The starting design is an 84-residue minibinder that lays its second and third helices against an archaeal Ribonuclease P protein component 2.

Target sequence: MKLKPLLPILREKKRYITFNAESKSNLDYVSLKGAINESLKGYIGDLGSSKAGLIFMDKLYDSDTQTGVVRVGNKYVDHLKASFALIKNINKHPVIVKSIKTSGALSKINNKQTKNNNKKQKNTKKS

Starting design: DEKEYSYDELYEYLIKRGIEYIDSVMSDVDDKDLKRRVLINASAPVLNSYKGYEVITSSDMDEAMNEFEDNANKIVKILKEKLQ

Binder helix 2 runs along the target's strand from Ile96 to Ile100, with Arg37, Asn41 and Asn48 hydrogen bonding to target backbone. Helix 3 brings Ile75, Ile78 and Leu79 against the target helix around Ala82. Nearby, binder Asp31 forms a salt bridge with target Lys88.

All structures and outcomes here are computed, and none comes from an experiment. Each mutant is built on, and compared with, the working design, meaning the best one so far.

## Mutant 1: I78Y

Binder Ile78, in helix 3, nestles among the target's Tyr43, Asp78, His79 and Ala82, and its backbone hydrogen bonds to Tyr43. The prediction for I78Y is that binding is sharply down. No reliable bound arrangement emerges, probably because a long, rigid phenol cannot fit the space that holds a compact aliphatic group.

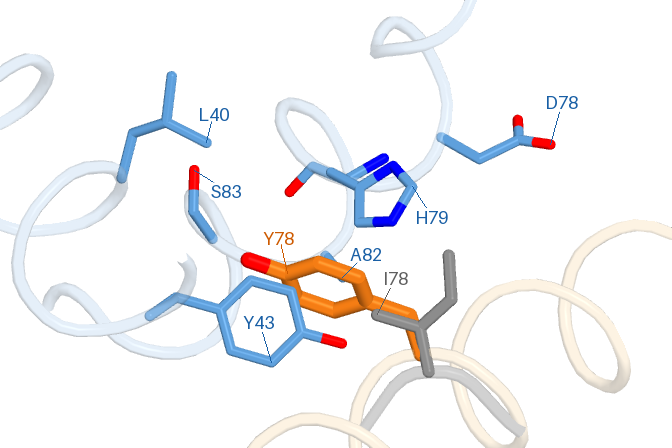
I78Y is overlaid on the earlier pose, with the old side chain gray, the new one orange and target residues, including Tyr43, Asp78, His79 and Ala82, blue. The close-ups each come from a single predicted structure, whose polar contacts are dashed; a bond that most other predictions lack is treated as absent in the text.

## Mutant 2: I75A and E81A

Both sites are in binder helix 3, where Ile75 rests against target Ala82 and Glu81 grazes target Tyr43. With I75A and E81A, the predicted interaction is far weaker than the working design's, and the binder has no dependable placement. Removing hydrophobic bulk opposite a small alanine could leave a gap, though the two substitutions cannot be separated.

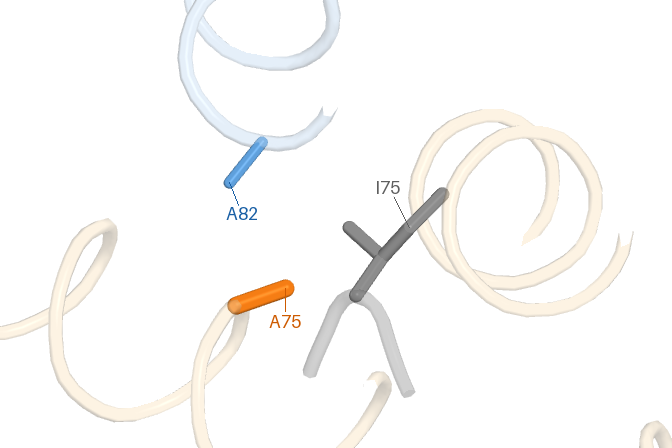
I75A is shown beside target Ala82.

## Mutant 3: R37A

Arg37, in binder helix 2, lies against target Ala85 and Lys88 and hydrogen bonds to the backbone of Ile87 and Val95. Carrying R37A, the binder is predicted to bind much worse, and its position becomes uncertain. A methyl group offers neither the reach nor the hydrogen bond donors of arginine, so the likely cause is the loss of an anchor.

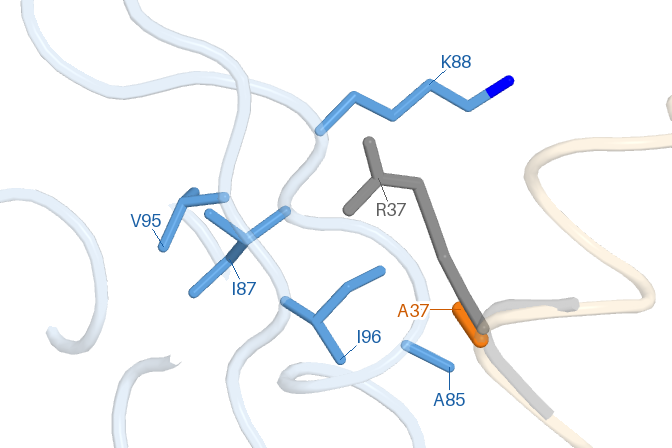
R37A is shown with target Ala85, Ile87, Lys88 and Val95.

## Mutant 4: P45Y

Binder Pro45 sits in helix 2, just brushing target Ser99 and Ile100. Under P45Y, computed binding is worse, with no trustworthy docked structure. Tyrosine may be too large this close to the strand, or proline may shape the helix in a useful way.

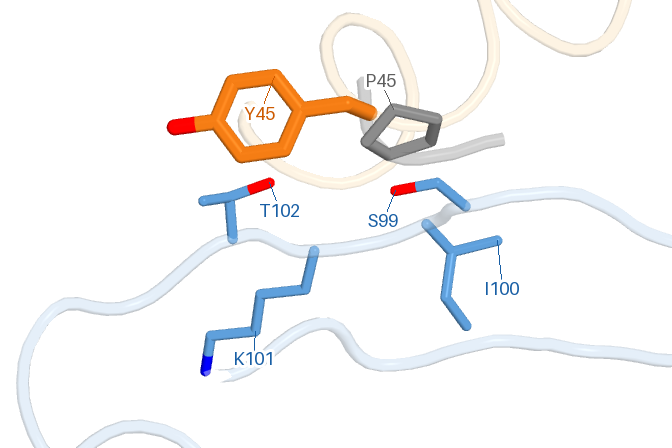
P45Y is shown near target Ser99, Ile100 and Lys101.

## Mutant 5: E2D and R37F

Binder Glu2, in the N-terminal loop, has no lasting target contact, while Arg37 bonds to the target backbone at Ile87 and Val95. Against the working design, E2D with R37F likely loses heavily on predicted binding. The complex cannot be placed with confidence. Phenylalanine's side chain cannot donate hydrogen bonds, which makes it the more plausible cause.

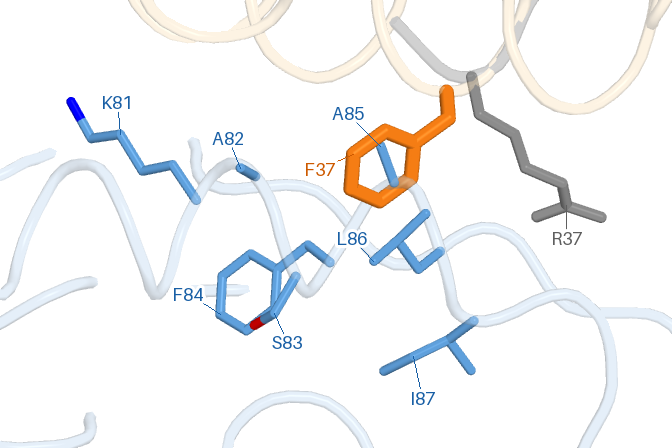
R37F is overlaid on the earlier pose beside target Phe84, Ala85, Leu86 and Ile87.

## Mutant 6: R37Q

This substitution puts a neutral amide in place of the binder arginine that spans target Ala85, Ile87, Lys88 and Val95. The computed call for R37Q is a steep drop in binding, with no settled pose. Glutamine can donate hydrogen bonds, but it is shorter and uncharged, so polarity alone appears insufficient.

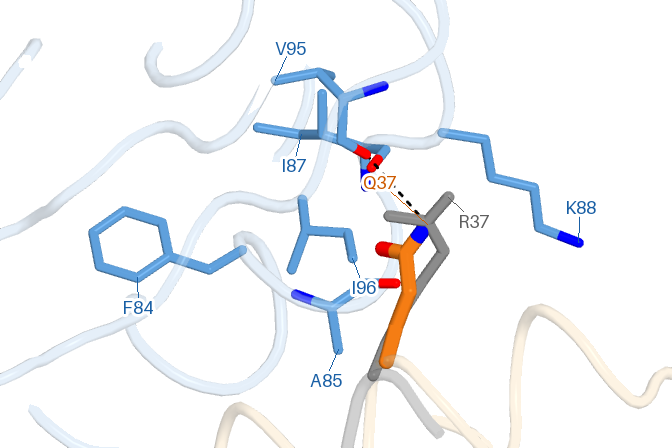
R37Q is shown with target Ala85, Ile87, Lys88 and Val95.

## Mutant 7: I40L

Binder Ile40, in helix 2, leans on Ile96 and Lys98 of the target strand. With I40L, the modelled interaction is stronger than the working design's. Leu40 keeps the Ile96 contact but shows less engagement with Lys98, so the contacts do not explain the gain. Leucine's greater preference for helices may contribute. I40L joins the working design.

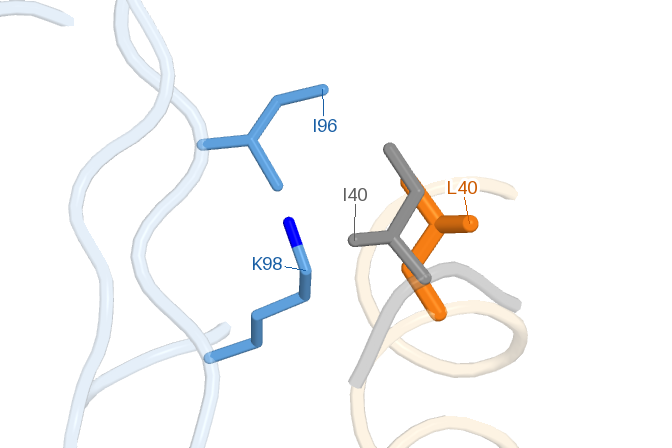
I40L is shown against target Ile96 and Lys98.

## Mutant 8: G52S

Gly52, in a binder loop, lightly touches target Lys120. Carrying G52S, the binder is expected to bind worse than the working design. Ser52 makes only glancing contact with target Asn116 and Asn118. Glycine permits backbone angles that other residues resist, so serine may strain the loop.

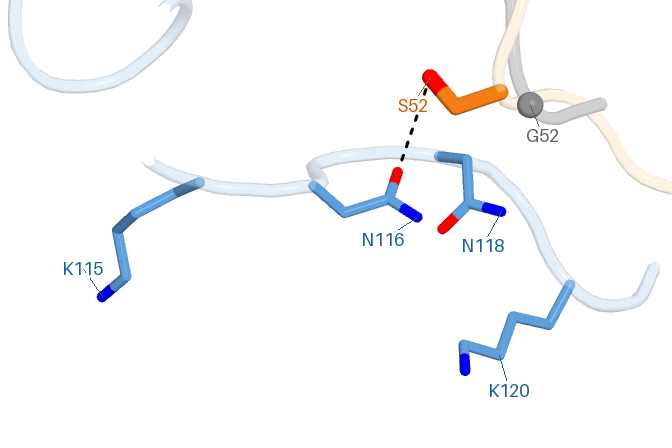
G52S is shown near target Asn116, Asn118 and Lys120.

## Mutant 9: L34V and R37M

In binder helix 2, Leu34 and Arg37 both contact target Ala85, and Arg37 also bonds to the backbone of Ile87, Lys88 and Val95. Under L34V and R37M, predicted binding is far worse, and no convincing complex forms. Methionine mimics arginine's greasy stem without its polar tip, which probably matters, though the shorter valine may also contribute.

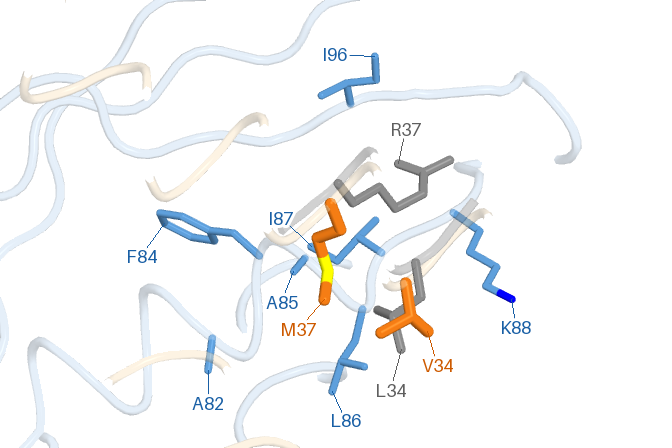
R37M and L34V are overlaid on the earlier pose near target Ala85, Ile87 and Lys88.

## Mutant 10: D62K and I75L

In binder helix 3, Asp62 makes no persistent target contact and Ile75 touches target Ala82. Against the working design, D62K with I75L likely wins on computed binding.

Leu75 now reaches target Lys81 as well as Ala82, while Lys62 stays clear of the target. Elsewhere, binder Leu34 loses its packing with Ala85, and binder Lys74 its packing with target Asp78. Leucine branches farther from the backbone and may cover this helix face better, but an indirect effect of the charge reversal is also possible. Both substitutions are kept.

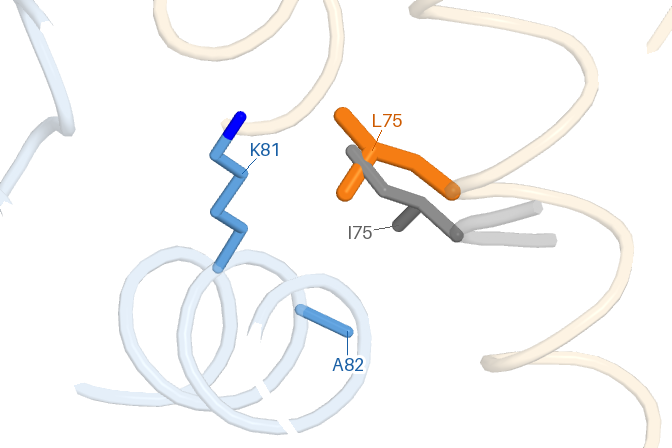
I75L is shown against target Lys81 and Ala82.

## Mutant 11: A44V and K82A

Binder Ala44, in helix 2, sits against target Lys98. Binder Lys82, at the end of helix 3, contacts target Tyr43 and Leu86 and hydrogen bonds to the Gly42 backbone. For A44V with K82A, predicted binding is down by a wide margin.

The binder shifts. Val44 meets target Ile100 instead of Lys98, and binder Ala82 retains only Tyr43. Binder Leu34 regains target Ala85, while binder Ser49 and Glu67 pick up target Lys115, the latter through a salt bridge, but these do not compensate. Valine may push helix 2 out of position, and trimming the lysine may add to the cost.

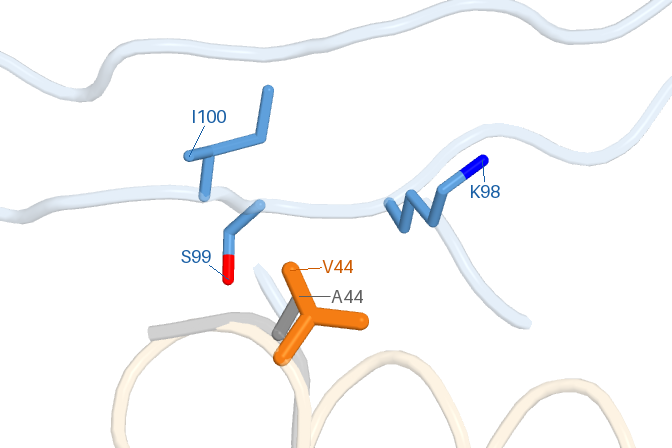
A44V is shown with target Lys98, Ser99 and Ile100.

## Mutant 12: D31S and K74H

Asp31, in a binder loop, pairs with target Lys88, and Lys74 in helix 3 skims target Asp78. With D31S and K74H, the predicted interaction is weaker than the working design's. Neither new residue keeps a steady contact. Each substitution removes a charge opposite a complementary one, so lost electrostatic attraction is a reasonable explanation, with the share of each unknown.

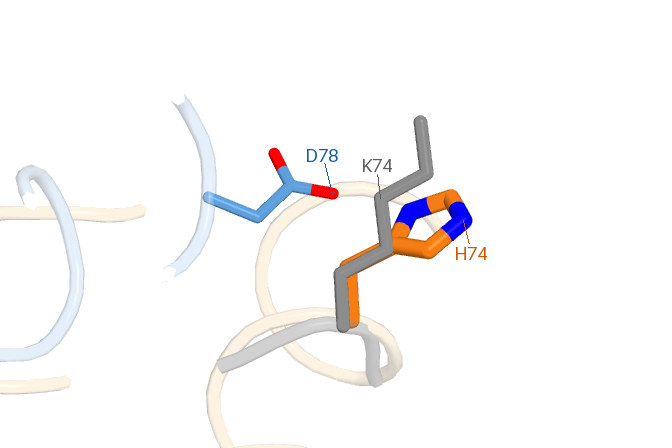
K74H is shown near target Asp78.

## Mutant 13: R37W and E63W

Binder Arg37 holds the target backbone at Ile87 and Val95, and Glu63 in helix 3 only grazes target Lys120. Carrying R37W and E63W, the binder is modelled as binding far worse, without a credible pose. A bulky indole probably cannot follow arginine's narrow path to the backbone, although the second tryptophan's effect is not isolated.

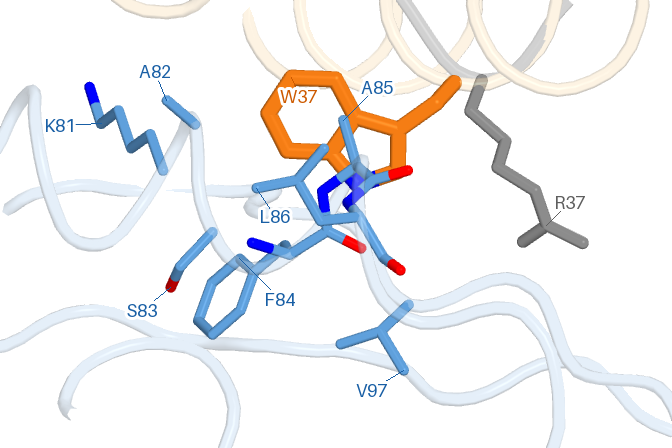
R37W is overlaid on the earlier pose beside target Phe84, Ala85, Leu86 and Val97.

## Mutant 14: L40I and K82I

Binder Leu40 here contacts target Ile96 and Lys98, and binder Lys82 engages target Gly42, Tyr43 and Leu86. Under L40I and K82I, predicted binding is better.

The restored Ile40 touches the same strand residues. Ile82 keeps Tyr43 but gives up Leu86 and the Gly42 hydrogen bond, and binder Tyr53 gains contact with target Gln121. A branched hydrophobic group may suit the Tyr43 ring better than a flexible, charged one. Since leucine was favored at position 40 earlier, K82I is the likelier source of the gain, but it is not tested alone. Both substitutions go forward.

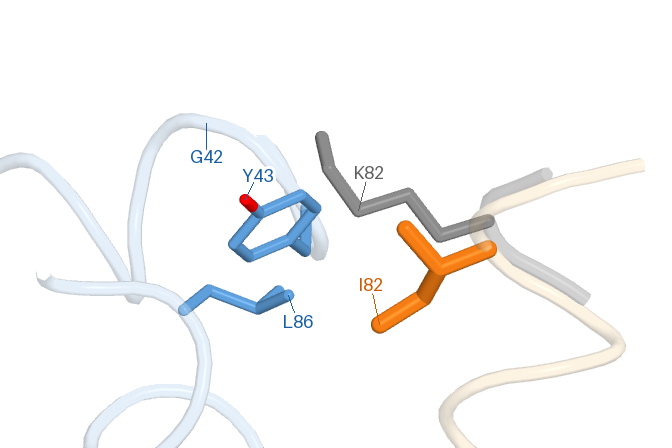
K82I is shown with target Gly42, Tyr43 and Leu86.

## Mutant 15: R37Q and E67Q

Binder Arg37 still bonds to target Ile87 and Val95, while Glu67 in helix 3 has no regular partner on the target. Against the working design, R37Q with E67Q likely loses badly on modelled binding. The pose is unresolved, as with R37Q alone, which suggests that the gains elsewhere cannot stand in for the arginine.

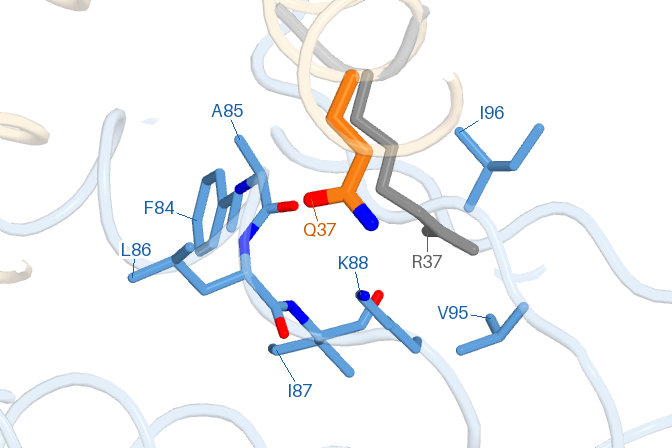
R37Q is overlaid on the earlier pose with target Ala85, Ile87, Lys88 and Val95.

## Mutant 16: R37D and Y53F

Binder Arg37 reaches past target Ala85 to the backbone beyond, and Tyr53, in a binder loop, rests on target Gln121. The predicted call for R37D with Y53F is a large fall in binding, with no well-defined complex. Aspartate is short and should repel the carbonyl oxygens that attract arginine. That probably masks any effect of removing the tyrosine hydroxyl.

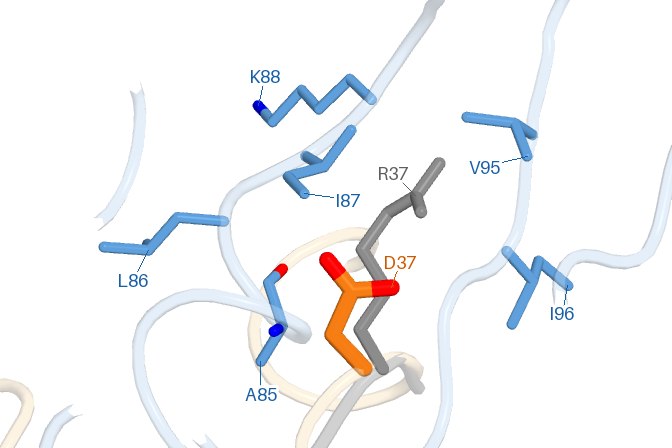
R37D is overlaid on the earlier pose with target Ala85, Ile87, Lys88 and Val95.

## Mutant 17: P45V and G52N

Binder Pro45 brushes target Ser99 and Ile100, and Gly52 now has no consistent target contact. With P45V and G52N, the computed interaction is weaker than the working design's.

Val45 sits more firmly against Ser99 and Ile100, while Asn52 finds no partner. Binder Asn48 gains a hydrogen bond to the Ile100 backbone, and binder Ile82 reaches target Leu86. However, binder Asn41 loses its bond to the Ser99 backbone and Tyr53 leaves Gln121. The extra packing may come at the expense of alignment along the strand, though either substitution could be responsible.

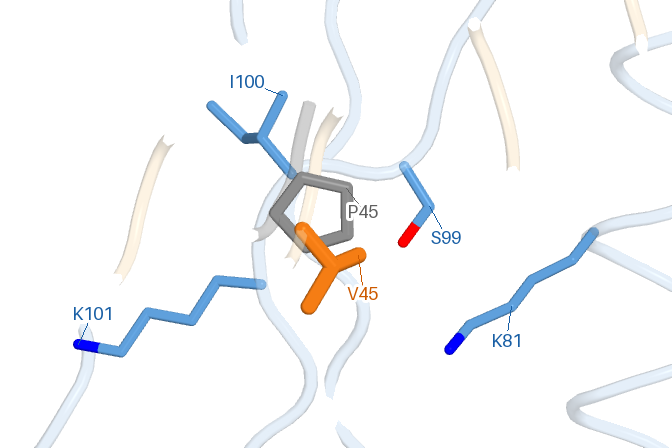
P45V is shown against target Ser99 and Ile100.

## Mutant 18: D30K and A44I

Asp30, in a binder loop, has no stable contact with the target, and binder Ala44 lies against target Lys98. Carrying D30K and A44I, the binder is predicted to bind much worse. Lys30 also makes no steady contact, and Ile44 switches to target Ile100, just as valine did. The repetition suggests that position 44 lacks room for branching, though neither substitution there is tested alone.

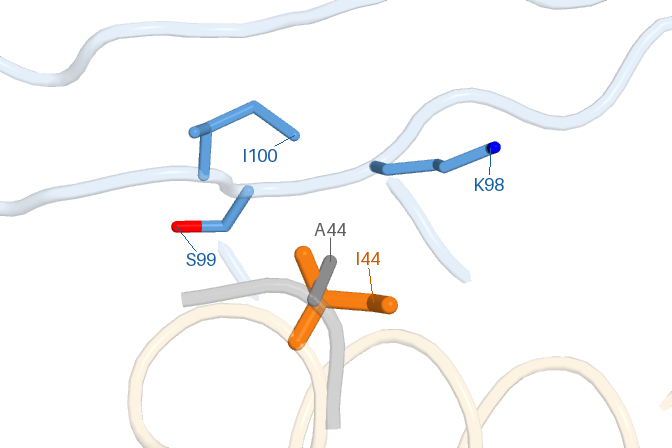
A44I is shown with target Lys98, Ser99 and Ile100.

## The final design and what the target wants

The best design is mutant 14, which differs from the start by D62K, I75L and K82I, with position 40 back at isoleucine. It is predicted to bind far better than the starting design, and its modelled interface is confident.

Final design: DEKEYSYDELYEYLIKRGIEYIDSVMSDVDDKDLKRRVLINASAPVLNSYKGYEVITSSDMKEAMNEFEDNANKLVKILKEILQ

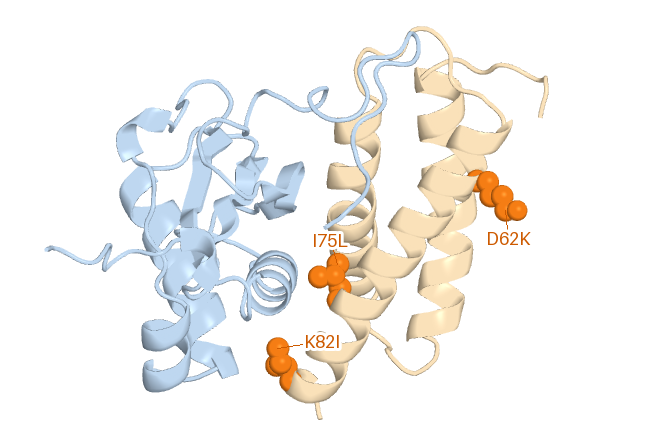
The whole final complex is shown with the target pale blue, the binder pale orange and the side chains that differ from the start as orange spheres.

Above all, the predictions favor arginine at binder position 37, whose length and hydrogen bond donors suit the target backbone at Ile87 and Val95. Every mutant replacing it fares far worse. Along the target strand, they favor isoleucine or leucine at binder position 40 and a small alanine at 44. Binder Asn41 bonds to the Val97 and Ser99 backbone in the final model, though it is never varied.

On helix 3, the favored surface is aliphatic and moderate in size: binder Leu75, Ile78 and Leu79 around target Ala82, and binder Ile82 against target Tyr43. At the edges, the predictions support keeping binder Asp31 and Lys74 opposite target Lys88 and Asp78, on the evidence of one paired change.

In the binder, they argue against tyrosine at 78, branched side chains at 44, trimming 75 and 81 together, and replacing Pro45 or Gly52.